The target was the Mor transcription activator domain-containing protein from Oceanidesulfovibrio.

Target sequence: MDAIQQEARHGAGLAPGGSEEMQEWSALDWDALPRGLREIKDLIGPGAALILAEEYGGGQLYVPCRIRESHPLVQLIGHEKVQRLSLAYGGDKLHVPKVDAIERQFRRRRILSLRQTGRSIASLAREFNLTCRRVRQICSA

Starting minibinder: MISEEEKKEILKKMRKTFKYIFKKLGISSDELAEYAEAVFRVRYGGPKENIEDLRFLYKIHKKYAKKSRLLRLFFENVLGIR

Computed backbone of the complex, before any changes:
């Protein structure tokens, strides 16, 4: 048993909402992400929501009423998914949440994994540029 | 121990989650499948037992890490590297 599997099987410090294996492979706990990002995911699926967040996060995205095949969104996520966005937001600007929330979720998982290897709270706080209080909060959740 | 059914479900979720990022980066279906199998073997079988898979994953990480913030962070989380 390698150290990675050993840590997962001990279970201490694991985040709520799933087994270590399922959580790592699913990539994201959508319930812990901003509502705007969840709403986009519910319309177009998690993969398309992620690429929108990567390309447009933190900004406003104009959603066309008429969908041309040359439109950048069609190139990015396909006509069908743009059509779903247009039905919900056509002719309007869609606020796309920043990827920072996703990055924070991945960072929390990394901190939890390292904590289970015996890293101190202070060491983790220095590495991730966080307060010790914040690291303790992450490790207690 | 992971069943073959659980393994298939895990791989399906990974493909669904990163589908469009892989498409943007030009990662082929074959390369994605190879990556996913290597991640599975390293994660559940251990890095010492799967050293060639680990080397392949570091190569992929090095190739793509600057092109996608989310994929970089995912690789670092799964592989335990910074």
């Amino acid at each position: 048993m390698d150290a990675i599997q050993q840590e997962a099987r001990h279970g201490a410090g694991l985040a709520p909402g799933g087994s270590e294996e399922m959580q790592e492979w699913s990539a994201l706990d959508w319930d812990a992400l901003p509502r705007g990002l969840r709403e986009i995911k519910d319309l177009i699926g998690p993969g398309a929501a992620l690429i929108l967040a990567e390309e447009y996060g933190g900004g406003q995205l104009y959603v066309p009423c008429r969908i041309r095949e040359s439109h950048p969104l069609v190139q990015l996520i396909g006509h069908e998914k743009v059509q779903r966005l247009s039905l919900a937001y056509g002719g309007d600007k869609l606020h796309v949440p920043k990827v920072d929330a996703i990055e924070r979720q991945f960072r929390r998982r990394r901190i939890l994994s390292l904590r289970q290897t015996g890293r101190s709270i202070a060491s983790l706080a220095r590495e991730f540029n966080l307060t010790c209080r914040r690291v303790r909060q992450i490790c207690s959740a | 121990m992971i069943s073959e059914e659980e393994k298939k479900e895990i791989l399906k979720k990974m493909r669904k989650t990163f589908k469009y990022i892989f498409k943007k980066l030009g990662i082929s279906s074959d390369e994605l499948a190879e990556y996913a199998e290597a991640v599975f073997r390293v994660r559940y079988g251990g890095p010492k037992e799967n050293i060639e898979d680990l080397r392949f994953l570091y190569k992929i990480h090095k190739k793509y890490a600057k092109k996608s913030r989310l994929l970089r962070l995912f690789f670092e989380n799964v592989l335990g590297i910074r």

Every structure and every effect on binding described here came from computation, not from an experiment.

The first mutant, carrying G46T, F74M and E76D, was predicted to bind the target far less avidly than the starting design, which remained the incumbent. The binder's Phe74 had rested against the target's Phe106, while Gly46 and Glu76 had no consistent contacts. The mutant could not be placed on the target with confidence. Losing an aromatic partner was one possible cause, but the three mutations could not be separated.

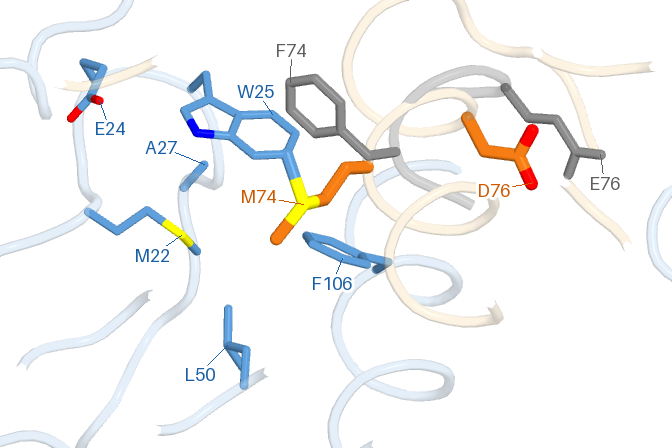
F74M and E76D are shown near the target's Trp25, Leu50 and Phe106, with old side chains in gray, new ones in orange and target residues in blue. Here and below, any dashes link polar atoms that lie close in one sampled model; the text goes by what most predictions agree on, which may be fewer bonds.

Given Y20K, the next mutant was expected to fall far short of the incumbent. Tyr20, in the binder's first helix, had lain across the target's Gly47, Ala48, Ile51, Ile77 and Lys81. With lysine, no reliable complex emerged. A broad ring suits such a largely nonpolar patch, and a slender, positive side chain beside the target's own lysine was presumably a poor substitute.

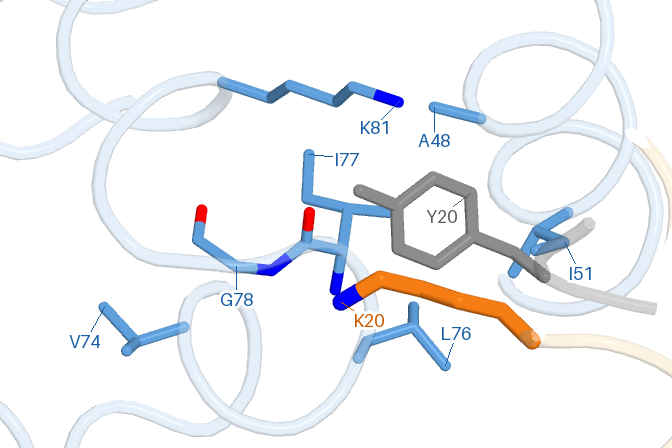
Y20K is shown with the target's Ala48, Ile51, Ile77 and Lys81.

Together, F74R, N77Y and I81N made predicted binding much weaker. In the binder, Phe74 had leaned on the target's Phe106, Asn77 had grazed Phe106 and Arg110, and Ile81 had no regular partner. The mutant's position was uncertain. An added arginine near the target's arginines may have been unwelcome, though no single mutation could be blamed.

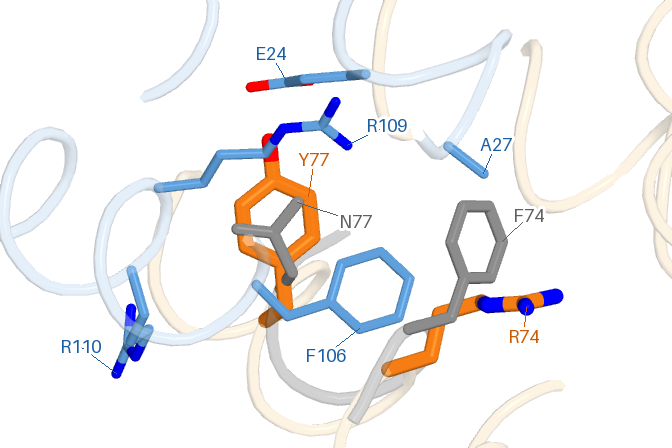
F74R and N77Y, overlaid on the earlier design's pose, appear with the target's Phe106, Arg109 and Arg110.

When introduced into the binder's first helix, T17L improved predicted binding. Threonine had made a hydrogen bond to the backbone of the target's Ser26. Leucine gave that up and packed against the target's Leu50 instead, which suggested that nonpolar contact was worth more here than the hydrogen bond. This mutant became the incumbent.

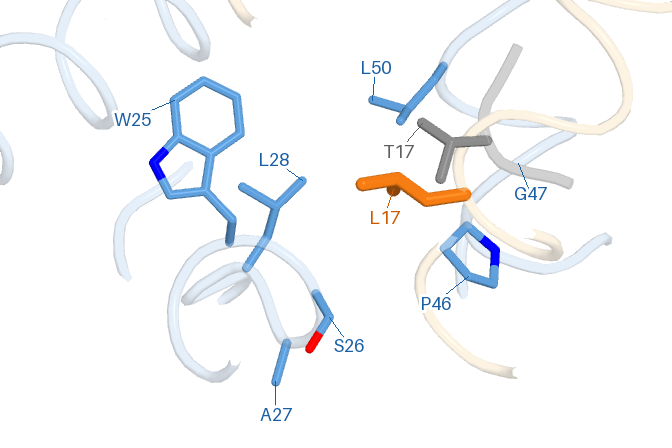
T17L is shown among the target's Ser26, Leu28 and Leu50.

On the next prediction, N77D would make binding much weaker. Asn77, in the binder's fourth helix, had been touching the target's Phe106, and with aspartate there was no trustworthy complex. The two side chains are nearly the same shape, so the likely trouble was a negative charge against an aromatic ring, even with target arginines close by.

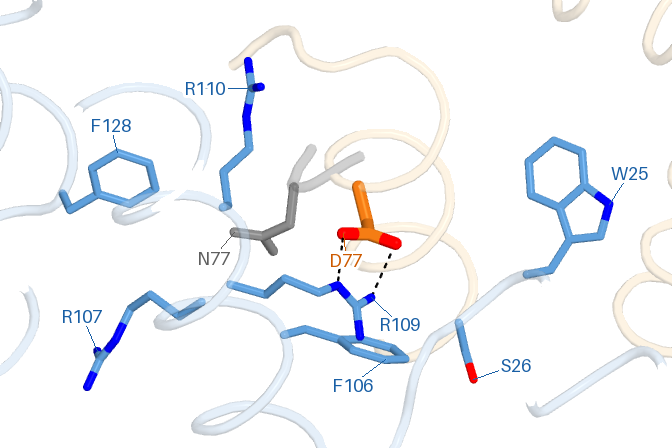
N77D is shown with the target's Phe106, Arg107 and Arg110.

The L17D mutant was predicted to bind less avidly than the incumbent. Aspartate lost leucine's contact with the target's Leu50 and turned to Trp25 and Ser26, hydrogen bonding to both. Elsewhere, the binder's Phe18 reached the target's Trp25 and its Lys23 bonded to the backbone of the target's Gln75, while its Leu70 lost the target's Ile102. Once again, hydrogen bonds seemed a poor exchange for nonpolar packing at position 17.

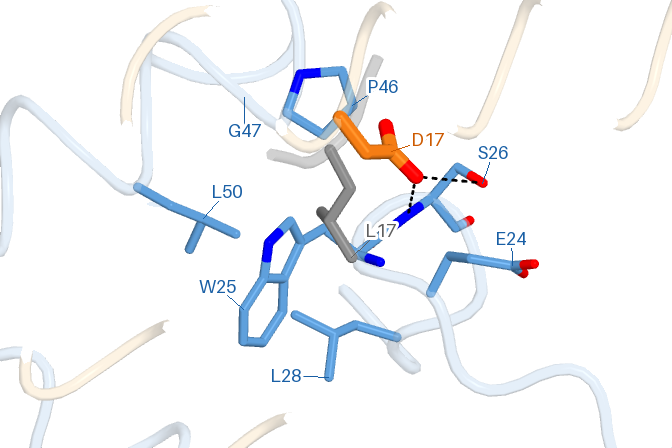
L17D is shown with the target's Trp25, Ser26 and Leu50.

Given E6T, K13N and R55W, the design was expected to fall well below the incumbent. The binder's Glu6 had only brushed the target's Gln23, its Lys13 had skimmed Ser26 and Ala27, and its Arg55 had no lasting contact. Yet the mutant had no dependable placement, a result those faint contacts did not explain.

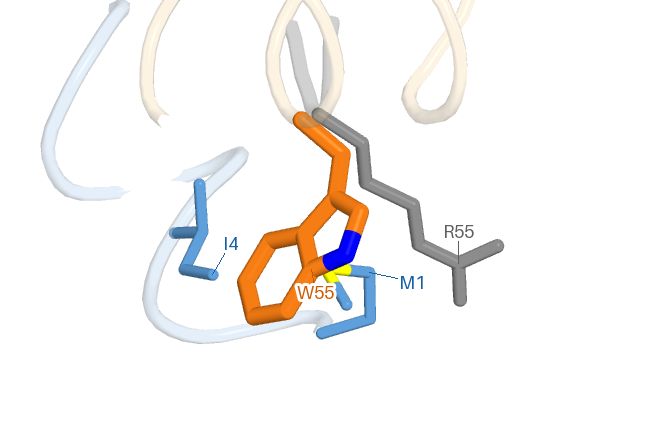
R55W, overlaid on the earlier design's pose, appears with the target's Met1 and Ile4.

Y44F made computed binding much weaker. Tyr44, in the binder's second helix, had packed against the target's Met22 and hydrogen bonded to its backbone. Phenylalanine kept the ring and removed only the hydroxyl, but the complex became uncertain. This hydrogen bond, then, appeared to matter a great deal.

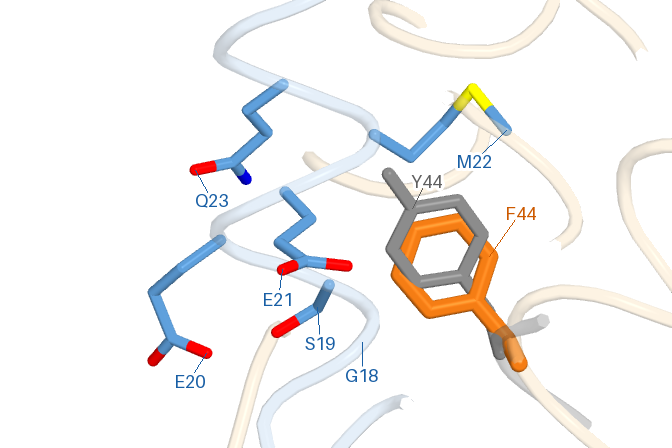
Y44F, overlaid on the earlier design's pose, appears with the target's Glu21, Met22 and Gln23.

Introduced on its own, F74D severely impaired predicted binding. In this incumbent the binder's Phe74 only grazed the target's Trp25, so direct contact hardly accounted for the lack of a credible complex. The ring may also have supported the binder's own fold. That would fit the earlier mutants with methionine or arginine here, although both carried other mutations.

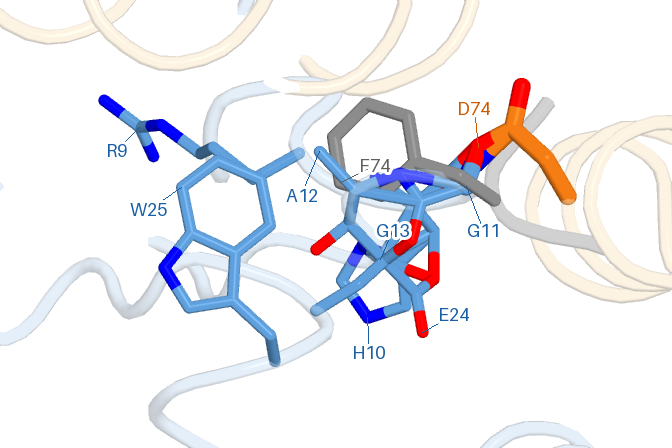
F74D is shown with the target's Arg9, Glu24 and Trp25.

On this prediction, E49P would make binding weaker. Glu49 sat in a binder loop with no steady partner, and proline made only a glancing contact with the target's Arg9. The contacts offered little explanation, though proline might have restricted the loop's shape.

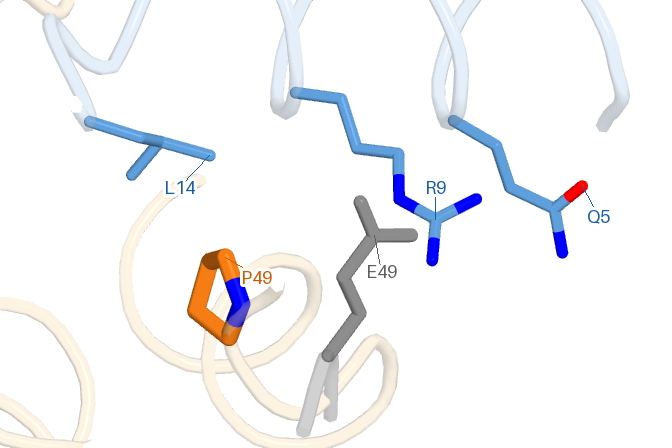
E49P is shown with the target's Gln5, Arg9 and Leu14.

The L70I mutant was predicted to bind far more avidly than the incumbent, and replaced it. Leu70, in the binder's fourth helix, had nestled among the target's Leu50, Glu54, Val99 and Ile102, with a backbone hydrogen bond to Glu54. Isoleucine kept all of this except the contact with Ile102, and the binder's Arg43 gained a salt bridge to the target's Glu21. Branching closer to the backbone may have seated the helix better, but the contacts alone did not explain so large a gain.

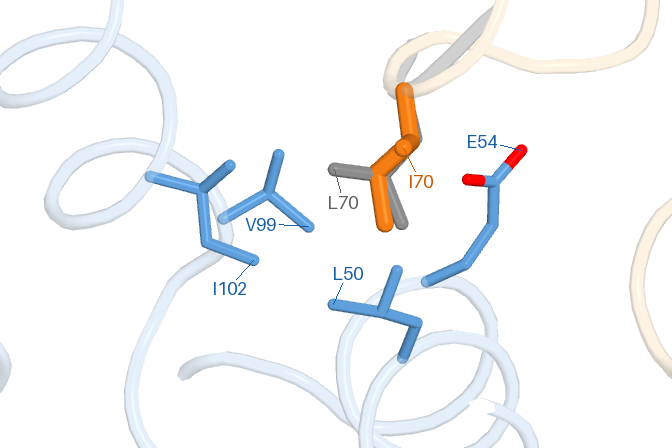
L70I is shown among the target's Leu50, Glu54, Val99 and Ile102.

Given K13E, the mutant was expected to trail the new incumbent by a wide margin. Lys13, in the binder's first helix, had lain against the target's Ser26, and glutamate left no convincing complex. This stretch of the target is rich in acidic residues, so reversing the charge may have introduced repulsion.

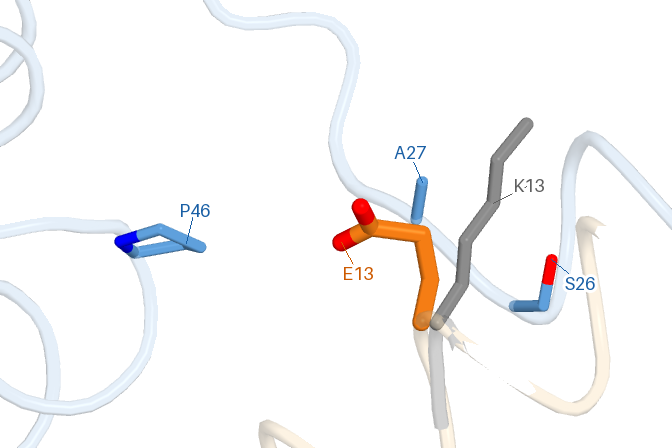
K13E, overlaid on the earlier design's pose, appears with the target's Ser26, Ala27 and Pro46.

F40L made modelled binding weaker. Both phenylalanine and leucine, in the binder's second helix, touched the target's Met22, and the binder's Tyr44 even picked up a contact with the target's Gly18. No partner was lost, so any explanation was tentative, but the larger ring perhaps covered the methionine better.

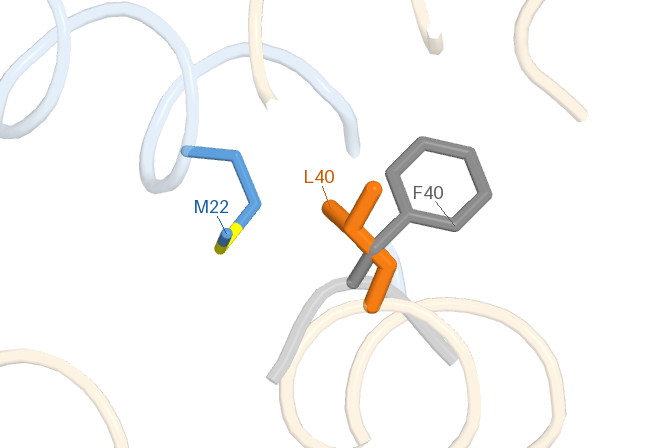
F40L is shown beside the target's Met22.

When introduced into this binder, L17R greatly impaired predicted binding. The binder's Leu17 had been tucked against the target's Leu28 and Leu50, and the arginine mutant could not be reliably positioned. Threonine, aspartate and arginine had now all fared worse than leucine, pointing to a site that favored a hydrophobic side chain over either charge.

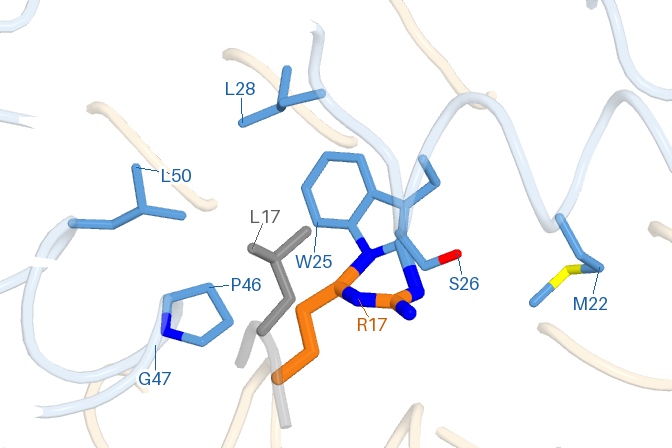
L17R is shown with the target's Trp25, Leu28 and Leu50.

On the next prediction, E6Q, K13E and N77Y together would make binding much weaker. The binder's Glu6 had hydrogen bonded to the target's Ser19, its Lys13 had touched Ser26, and its Asn77 had touched Phe106. The mutant had no well-defined arrangement on the target. Since K13E alone had done the same, this said little about the other two mutations.

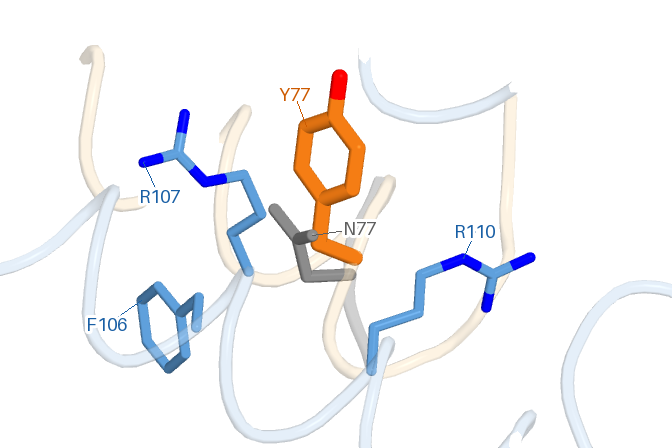
N77Y, overlaid on the earlier design's pose, appears with the target's Phe106, Arg107 and Arg110.

The mutant with I2P, K16E and L73A was predicted to bind more avidly than the incumbent, and all three mutations were carried forward. Proline, near the binder's amino terminus, kept the contact with the target's Met22 but lost Ser19. Glutamate skimmed the target's Gly47, as lysine had. Alanine, in the fourth helix, kept the target's Glu103 and let go of Phe106.

Around them, the binder's Ile21, Arg69 and Ile70 gained packing against the target's Leu50, Glu103 and Ile102, respectively, while the salt bridge from the binder's Arg43 disappeared. A smaller residue at position 73 may have let the helix settle closer, but the credit belonged to the set.

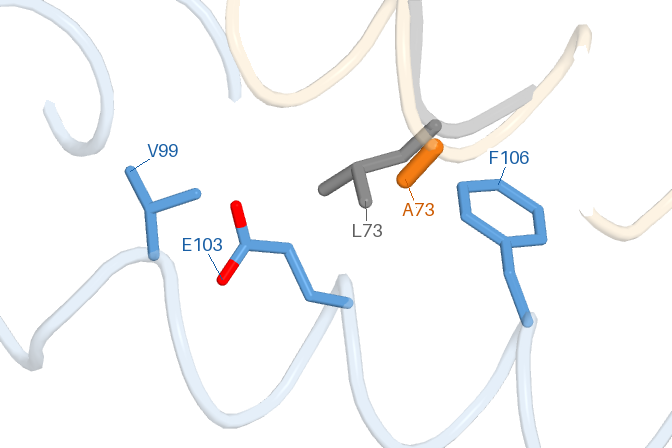
L73A is shown with the target's Val99, Glu103 and Phe106.

Given N77Y alone, the mutant was expected to roughly equal the incumbent, which was kept. The binder's Asn77 had touched the target's Phe106, Arg107 and Arg110. Tyrosine retained the first two and traded Arg110 for Phe128. The position evidently had room for a large neutral side chain, in contrast to its earlier intolerance of aspartate.

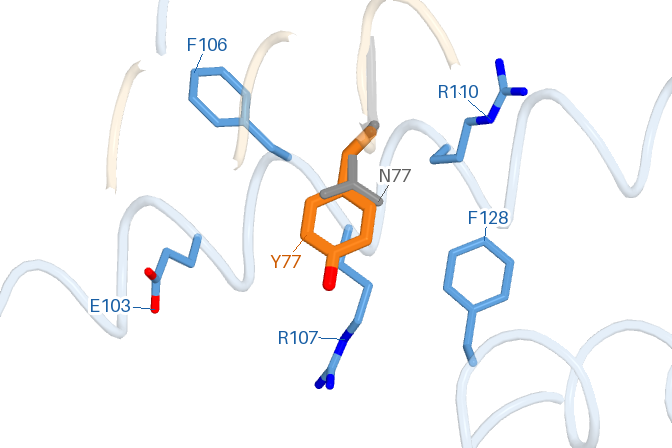
N77Y is shown with the target's Phe106, Arg107, Arg110 and Phe128.

K24R, I70L and A73I together made predicted binding much weaker. Arginine, in the binder's first helix, preserved the salt bridge to the target's Glu55 but moved its packing from Ile51 to Leu76. Leucine kept the same partners as Ile70, and isoleucine at position 73 added the target's Val99 to Glu103. However, the binder's Ile21, Arg69 and Asn77 lost their packing against the target's Leu50, Glu103 and Arg110, respectively. Added bulk may have propped the surfaces apart, and leucine had already fared worse at position 70, but the individual costs were unresolved.

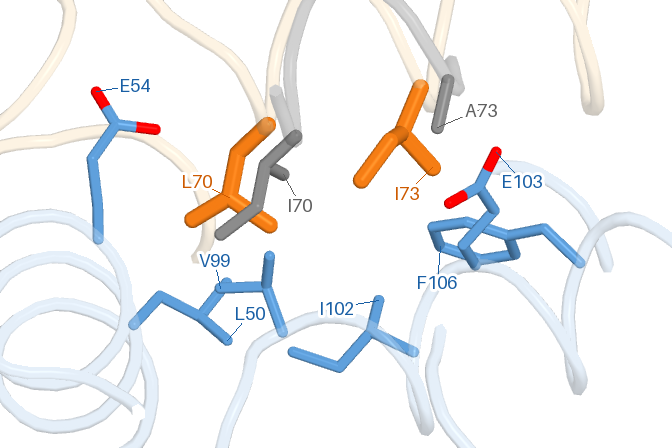
I70L and A73I are shown with the target's Leu50, Val99, Ile102 and Glu103.

When introduced alone, E6Q had essentially no effect on predicted binding, and the incumbent stayed. Glu6, in the binder's first helix, had only grazed the target's Met22. Glutamine made no consistent contact, and the binder's Ile10 also slipped off Met22. In this design, the charge at position 6 seemed dispensable.

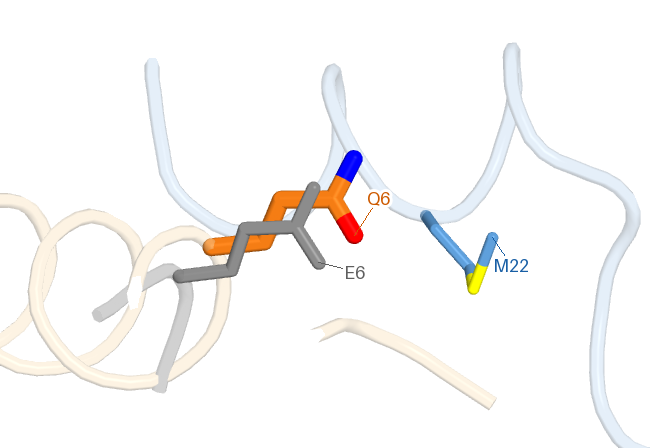
E6Q is shown beside the target's Met22.

The best design overall therefore carried I2P, K16E, T17L, L70I and L73A. It had a confidently modelled interface and was predicted to bind far better than the starting design.

Final sequence: MPSEEEKKEILKKMRELFKYIFKKLGISSDELAEYAEAVFRVRYGGPKENIEDLRFLYKIHKKYAKKSRILRAFFENVLGIR

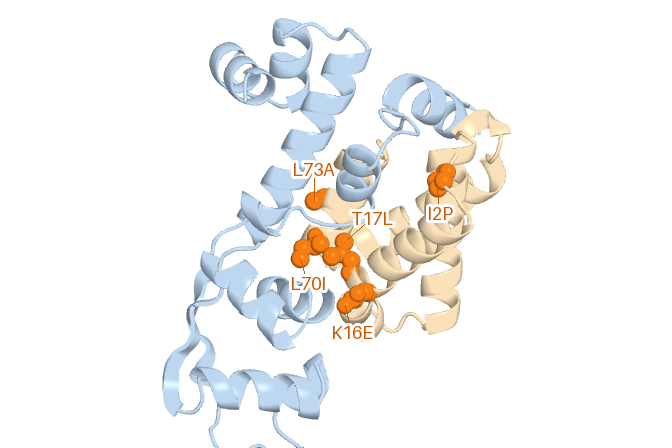
The whole final complex is shown with the target in pale blue, the binder in pale orange and the side chains that differ from the start as orange spheres.

So what did this target want? The predictions favored nonpolar cover around its Leu50 and Ile51, supplied by the binder's Leu17, Ile21 and Ile70, with the broad ring of Tyr20 alongside. The target's Met22 and Trp25 formed another patch, met by the binder's Ile10, Met14, Val39 and Tyr44. On that side, the predictions preferred a hydroxyl-bearing ring at binder position 44, phenylalanine at 40 and lysine at 13.

Along the target's Glu103 and Phe106, the favored binder had phenylalanine at 74, a neutral residue at 77 and, less certainly, a small one at 73. Polar links completed the modelled interface, though their worth was never isolated: the binder's Lys24 paired with the target's Glu55, its Arg69 with Asp100 and Glu103, and its Ser68 and neighboring backbone with Glu54.

The predictions argued against charge at binder position 17, lysine at 20, acidic residues at 13, 74 and 77, and proline at 49. They also warned against assuming that a conservative mutation was a minor one, since a single hydroxyl at position 44 and a shifted branch at position 70 each changed predicted binding greatly.